Nanobody substitutions against a peptidase M15C domain-containing protein

The target is a peptidase M15C domain-containing protein from Prokaryotic dsDNA virus sp.

Target sequence: MSYSPGTASRSNLEGGCNDIKQVVMRAFEISEVDFSVIETQRSPLQQRQNIDDGVSWTMDSDHLKEDDDRTGVLAVDLYPWVDGHTSHDPNDYSLLAKAMFHAGGDVGVQIKWGGFWTKERCDRPHFAKRRK

Starting nanobody, numbered sequentially along the chain: QVQLVESGGGVVQAGGSLRLSCAASGSGSSIARMAWYRQAPGNVRRLVAAINSDGSGINYEDSVRGRFTISRDNAENTVSLQMNSLKPEDTAIYYCNVKFINDRNGKLEYSWGQGTQVTVSS

In silico complex, binder last:
Amino acid sequence: MSYSPGTASRSNLEGGCNDIKQVVMRAFEISEVDFSVIETQRSPLQQRQNIDDGVSWTMDSDHLKEDDDRTGVLAVDLYPWVDGHTSHDPNDYSLLAKAMFHAGGDVGVQIKWGGFWTKERCDRPHFAKRRK
Amino acid sequence: QVQLVESGGGVVQAGGSLRLSCAASGSGSSIARMAWYRQAPGNVRRLVAAINSDGSGINYEDSVRGRFTISRDNAENTVSLQMNSLKPEDTAIYYCNVKFINDRNGKLEYSWGQGTQVTVSS
Repeated sequence: MSYSPGTASRSNLEGGCNDIKQVVMRAFEISEVDFSVIETQRSPLQQRQNIDDGVSWTMDSDHLKEDDDRTGVLAVDLYPWVDGHTSHDPNDYSLLAKAMFHAGGDVGVQIKWGGFWTKERCDRPHFAKRRK
Repeated sequence: QVQLVESGGGVVQAGGSLRLSCAASGSGSSIARMAWYRQAPGNVRRLVAAINSDGSGINYEDSVRGRFTISRDNAENTVSLQMNSLKPEDTAIYYCNVKFINDRNGKLEYSWGQGTQVTVSS
């Protein structure tokens, strides 16, 4: 059984580039866990705040950078949705990452995942298209 | 909306300890990250410590590393900051900050506490 994005997820996905949108839509079709799209495009002001909050360490963020075709930004933040709630269980994030990497392979887009980042920088909701 | 109640501030002698607590309330919200900031007189508000709800992303300002410990209680939606070996330069207003997702509408939001004063005397 496949999942599909709700209204809020569809709206939040609009800021993403075509490639990341294709990966996310494919991930909905194949994922073992449901999920929400919470953020794509972010303002520079919000990125400064995220650095101040210890959520990010650089203004060089994939939530600010557009893909080469200028259809939107490289990054998307996804959160698992389990039993009517957002889940923060590392196992659910791992299932979501599995789906995103599989979907990336299916559509020919290389994906980066914030869950592989070092302990202090670990950001399991974060996925981005890897630019060549 | 998420409401935050901070507690545990006060006056302490150098070398002493304090434990700050921040309780978040509000139904239908999922807290993603909790943090403590501080603002000394005449300075900008700066991050002290932060933690993700999944237990990852634990960050400390360099000057507090090894002395302060951030922890959270997911069942109580509470974040705590254990502050040991306090120094006069730790004197500041400490603010709780919460990043959360409204589970009903999928919106990412932030909330700030009112602040609690910590004063460390020599």

All structures and binding effects described here come from computed predictions, and none has been measured.

The first step puts leucine in place of Ile101 in CDR3 of the starting nanobody, which serves as the initial reference. Ile101 rests against the target's Ile38 and Tyr79. The variant's affinity is estimated to be far lower than that of the reference, and isoleucine stays. No reliable bound arrangement emerges. Since the two side chains are equal in size and both hydrophobic, the fit probably depends on where the chain branches.

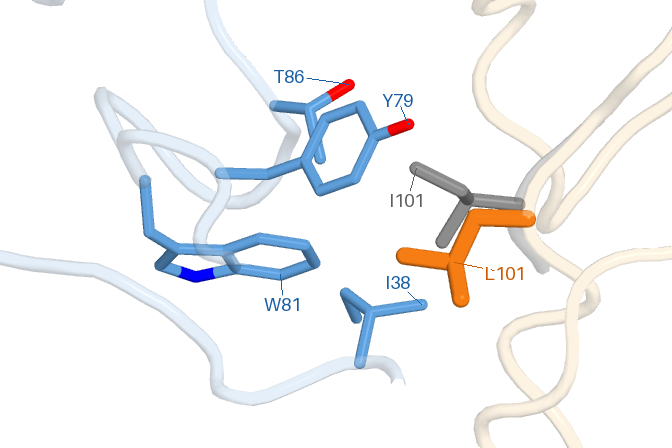
Leucine in place of Ile101 near target Ile38, Tyr79, Trp81 and Thr86, with the old side chain gray, the new one orange and target residues blue. In every panel, a dashed line is a polar contact in that particular model; a bond that most other predictions lack is treated as absent in the text.

The next step tries glutamate in place of the same Ile101, beside target Ile38 and Tyr79. Predicted binding after this substitution is much weaker, so it is dropped. Again the nanobody cannot be placed with confidence. Glutamate lacks isoleucine's shape, and burying a charge against these largely nonpolar side chains is likely to be costly.

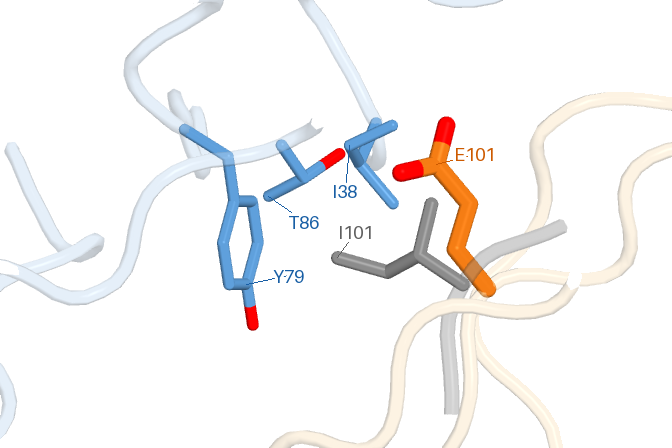
Glutamate in place of Ile101, overlaid on the reference pose, with target Ile38, Tyr79 and Thr86.

In CDR2, serine goes in place of Asp54, which lies against target His88 and Arg124 and forms a salt bridge with the arginine. The takeaway from the prediction is that binding deteriorates sharply, and aspartate is retained. The variant has no dependable pose. A small neutral hydroxyl cannot reproduce the charge pairing with Arg124, which plausibly anchors this loop.

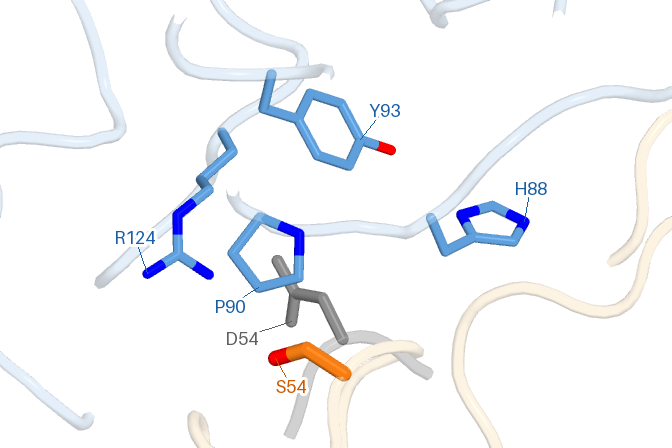
Serine in place of Asp54, overlaid on the reference pose, with target His88, Pro90, Tyr93 and Arg124.

In CDR1, glutamate goes in place of Arg33, which only grazes target Gly54 and Val55. Incorporating glutamate is expected to reduce affinity greatly, leaving the reference unchanged. No convincing complex forms in the model, and such light contacts hardly explain the size of the loss. Arginine's reach or positive charge may matter near the target's Asp53, which would repel a glutamate.

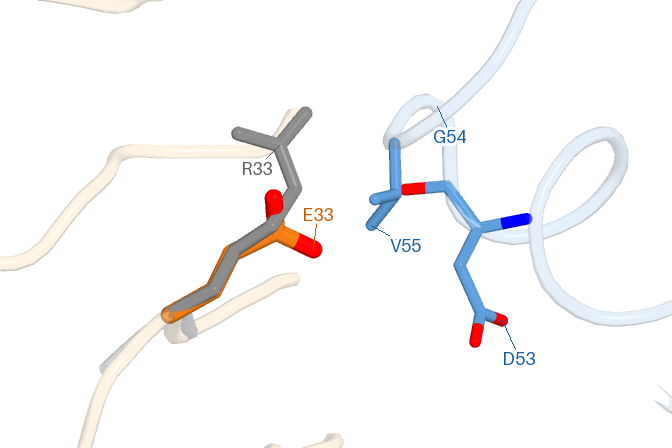
Glutamate in place of Arg33, overlaid on the reference pose, with target Asp53, Gly54 and Val55.

Next comes glycine in place of Ser53, a CDR2 residue that sits against target His88. The glycine variant is predicted to gain affinity and becomes the reference. Gly53 only brushes His88, but two contacts appear elsewhere: binder Arg65 forms a salt bridge with target Glu120, and the backbone of binder Gly106 hydrogen-bonds to target Asn12. Removing the side chain may give the loop enough room or flexibility for the nanobody to settle more favorably.

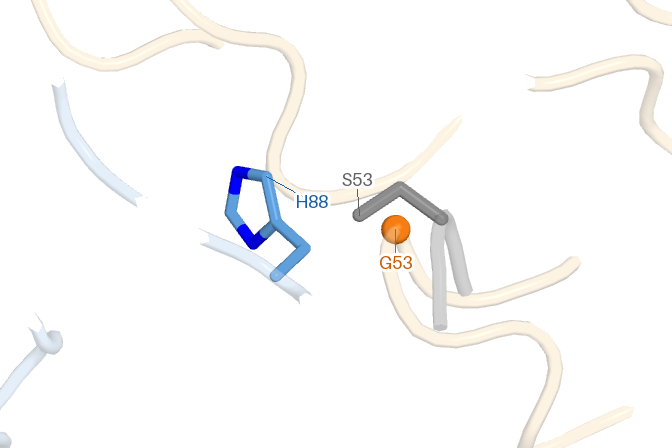
Glycine in place of Ser53, with target His88.

The following step puts threonine in place of binder Arg33, which in the new reference rests on target Val55. This variant's affinity is estimated to be far below that of the reference, so arginine stays. The bound position becomes uncertain. Threonine is neutral, which suggests that losing arginine's length or charge is damaging even when no negative charge is introduced.

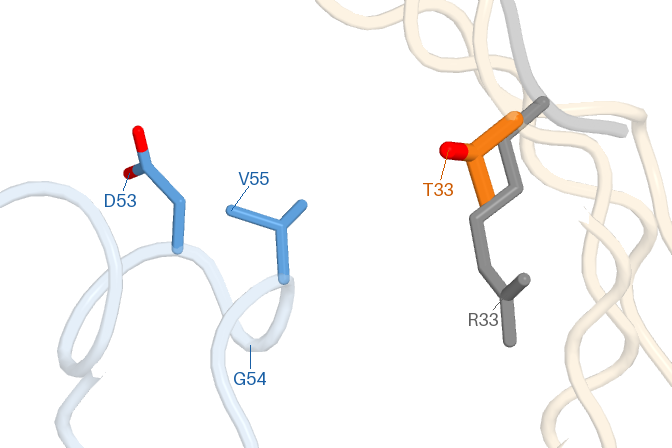
Threonine in place of Arg33, with target Asp53, Gly54 and Val55.

Proline is then tried in place of Arg33, again replacing the side chain that meets target Val55. Modelled binding after the substitution is weaker, and it is not kept. The nanobody adopts a different pose, with Pro33 against target Asp53. Although the loss is smaller than with glutamate or threonine, all three results fit a preference for a long, positively charged residue here.

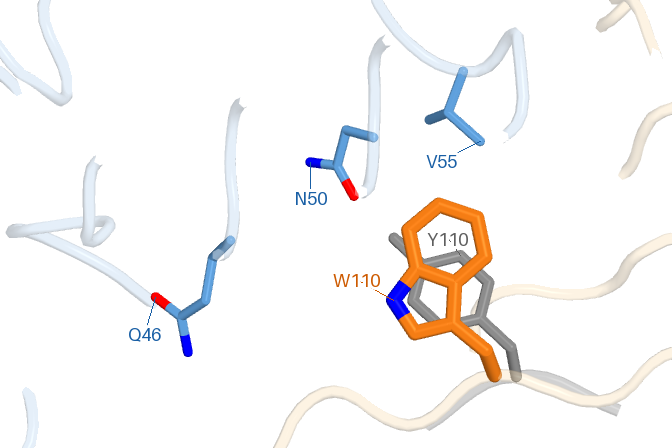
Proline in place of Arg33, with the earlier binder overlaid on the new pose and target Asp53 drawn.

In CDR3, tryptophan goes in place of Tyr110, which makes glancing contact with target Gln46 and Asn50. The computed takeaway is that binding deteriorates badly, so tyrosine remains. Trp110 makes no consistent contact with the target. The contacts do not account for so large an effect, though the bigger ring might disturb the shape of CDR3.

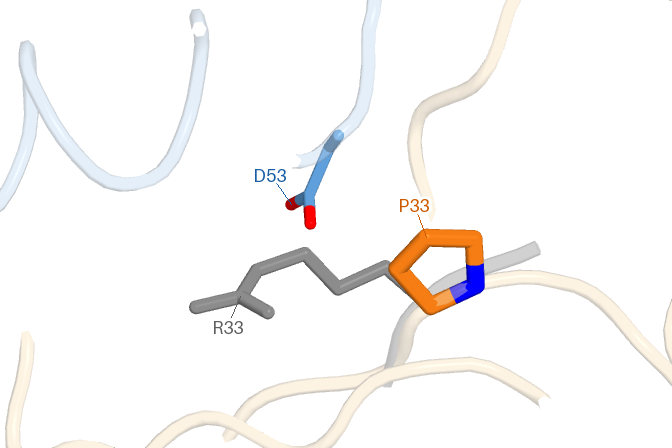
Tryptophan in place of Tyr110, with target Gln46, Asn50 and Val55.

Another CDR3 step puts isoleucine in place of Asp103. The aspartate leans on target Trp81 and hydrogen-bonds to both the backbone and the side chain of target Thr86. Incorporating isoleucine is predicted to reduce affinity severely, and the substitution is discarded. Ile103 still meets Trp81, but the hydrogen bonds vanish, the pose shifts, and binder Arg65 loses its salt bridge to target Glu120. Nonpolar contact apparently cannot make up for the bonds to Thr86.

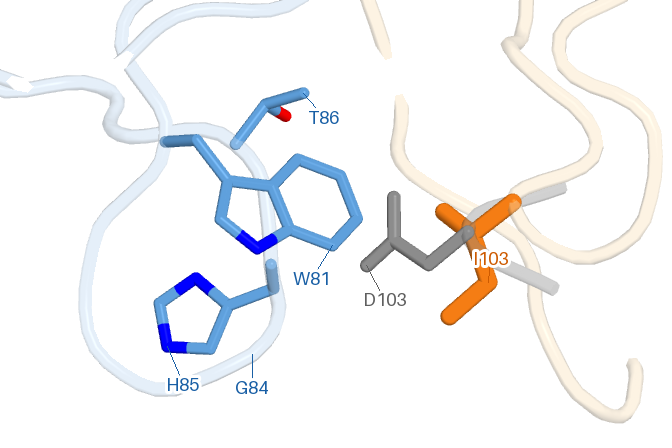
Isoleucine in place of Asp103, with target Trp81, Gly84, His85 and Thr86.

Glutamate is tried next in place of Asp103, the partner of target Trp81 and Thr86. The glutamate variant is expected to gain affinity, and it becomes the reference, carrying Gly53 with it. Glu103 keeps the contact with Trp81 and both kinds of hydrogen bond to Thr86. Because the partners are unchanged, they do not explain the gain, but the extra methylene may let the carboxylate reach them with less strain.

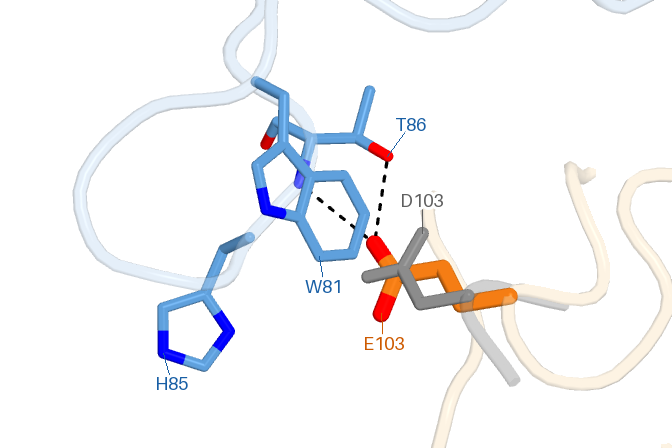
Glutamate in place of Asp103, with target Trp81, His85 and Thr86.

Further along CDR3, leucine goes in place of Gly106, whose backbone hydrogen-bonds to target Asn12. The variant's affinity is estimated to be higher than that of the reference, so Leu106 is carried forward with Gly53 and Glu103. The backbone bond survives, and the new side chain nestles against target Ala8, Ser9, Ser36 and Ile38. Elsewhere, binder Ala32 gains contact with target Tyr79, binder Glu103 with target His85, and binder Lys107 hydrogen-bonds to Asn12. Leucine probably covers surface that glycine leaves bare and may steady the surrounding loop.

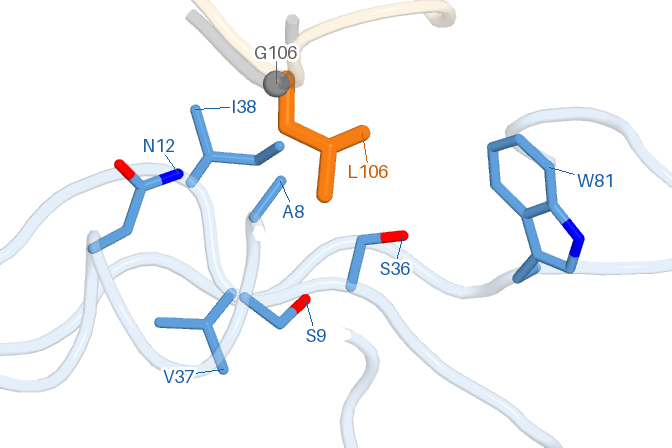
Leucine in place of Gly106, with target residues including Ala8, Ser9, Asn12, Ser36 and Ile38.

The next step puts leucine in place of binder Glu103, which now lies against target Trp81 and His85 and hydrogen-bonds to His85 and Thr86, including the latter's backbone. The predicted takeaway is that binding deteriorates, and glutamate stays. Leu103 still touches both rings but makes none of the hydrogen bonds. Binder Leu106 picks up contact with Trp81, while binder Asp54 loses contact with target Tyr93. As with isoleucine, the likely cost is the missing carboxylate.

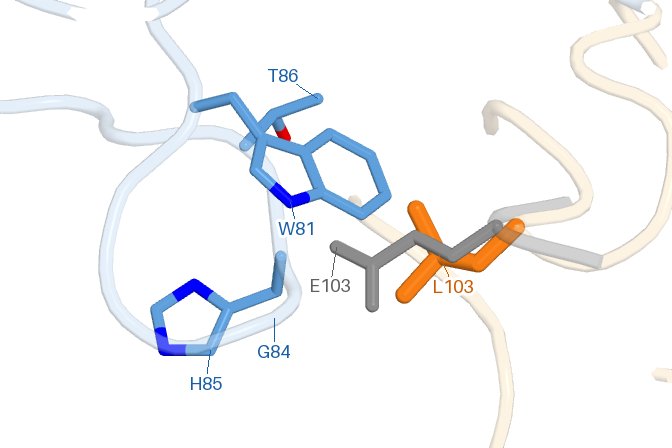
Leucine in place of Glu103, with target Trp81, Gly84, His85 and Thr86.

Near the start of CDR3, alanine goes in place of Lys99, which has no persistent contact with the target. Incorporating alanine is computed to reduce affinity, so the reference stands. Ala99 has no regular target partner either, and binder Leu108 loses its contact with target Ile38. Lysine may therefore act indirectly, by supporting the conformation of the loop.

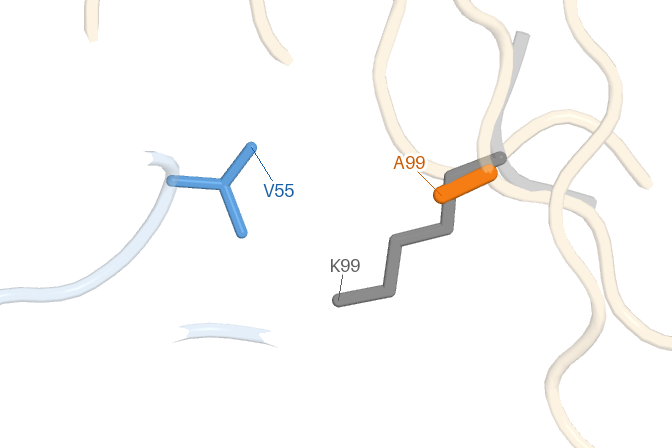
Alanine in place of Lys99, with target Val55.

In CDR2, arginine goes in place of Ile58, which skims target Lys119 and Glu120. The arginine variant is predicted to lose affinity and is set aside. Arg58 touches the same pair just as lightly, with no salt bridge to Glu120. Binder Ser56 gains a hydrogen bond to target Arg124, and binder Leu108 meets target Glu39. However, binder Ala32 and Asp54 lose their close packing with target Tyr79 and Arg124, respectively, and binder Asn59 loses its bond to the Glu120 backbone. The rearrangement seems to cost more than it returns.

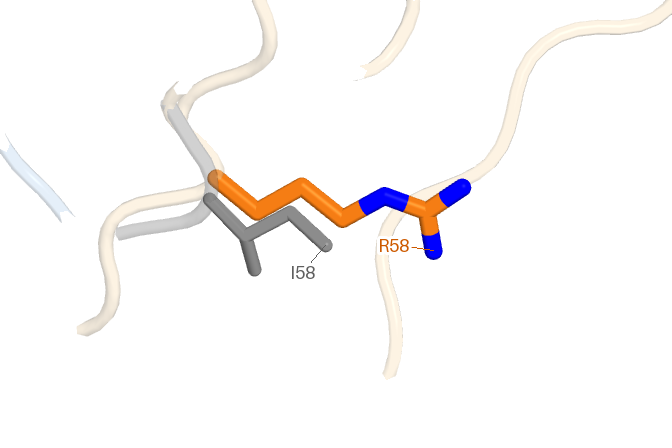
Arginine in place of Ile58, with no target residue close enough to be drawn.

Leucine is then tried in place of binder Lys99, the CDR3 residue without a steady target partner. Predicted binding after this substitution is far weaker, and lysine is kept. Leu99 likewise makes no lasting contact, so direct interactions do not explain the result. With both a small and a larger nonpolar residue faring worse, lysine's charge or its role within the nanobody may be what counts.

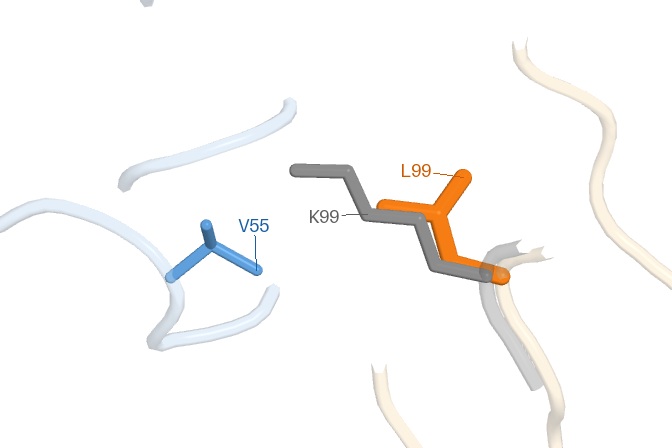
Leucine in place of Lys99, with target Val55.

The best design overall has glycine in place of Ser53, glutamate in place of Asp103 and leucine in place of Gly106. It is predicted to bind far better than the starting nanobody, and its interface is modelled with confidence.

Final sequence: QVQLVESGGGVVQAGGSLRLSCAASGSGSSIARMAWYRQAPGNVRRLVAAINGDGSGINYEDSVRGRFTISRDNAENTVSLQMNSLKPEDTAIYYCNVKFINERNLKLEYSWGQGTQVTVSS

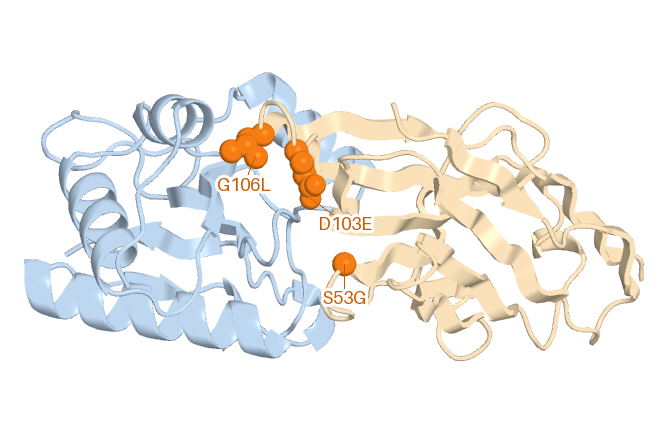
The whole final complex, with the target pale blue, the binder pale orange and the side chains that differ from the start shown as orange spheres.

Against this target, the predictions favor a CDR3 that combines well-fitted hydrophobic side chains with an acidic hydrogen-bond acceptor. Binder Ile101, Leu106 and Leu108 gather around target Ile38, with Ile101 also meeting target Tyr79 and Leu106 covering target Ala8, Ser9 and Ser36. Binder position 103 does best with a carboxylate, preferably glutamate, for target His85 and Thr86.

In the other loops, the predictions favor binder Asp54 paired with target Arg124, a glycine at binder position 53, and binder Arg33, which in the final model rests on target Val55 and bonds to the backbone of target Gly54. Binder Ser30 and Ile31 add hydrogen bonds to target His88, and binder Asn52, Gly57 and Asn59 bond to the target backbone at Cys122, Lys119 and Glu120, though these positions are untested.

The predictions argue against nonpolar residues at binder positions 99 and 103, leucine or glutamate at 101, removing the charge at 33 or 54, arginine at 58 and tryptophan at 110. They also favor caution with residues that scarcely touch the target, since replacing these can cost as much as breaking a direct contact.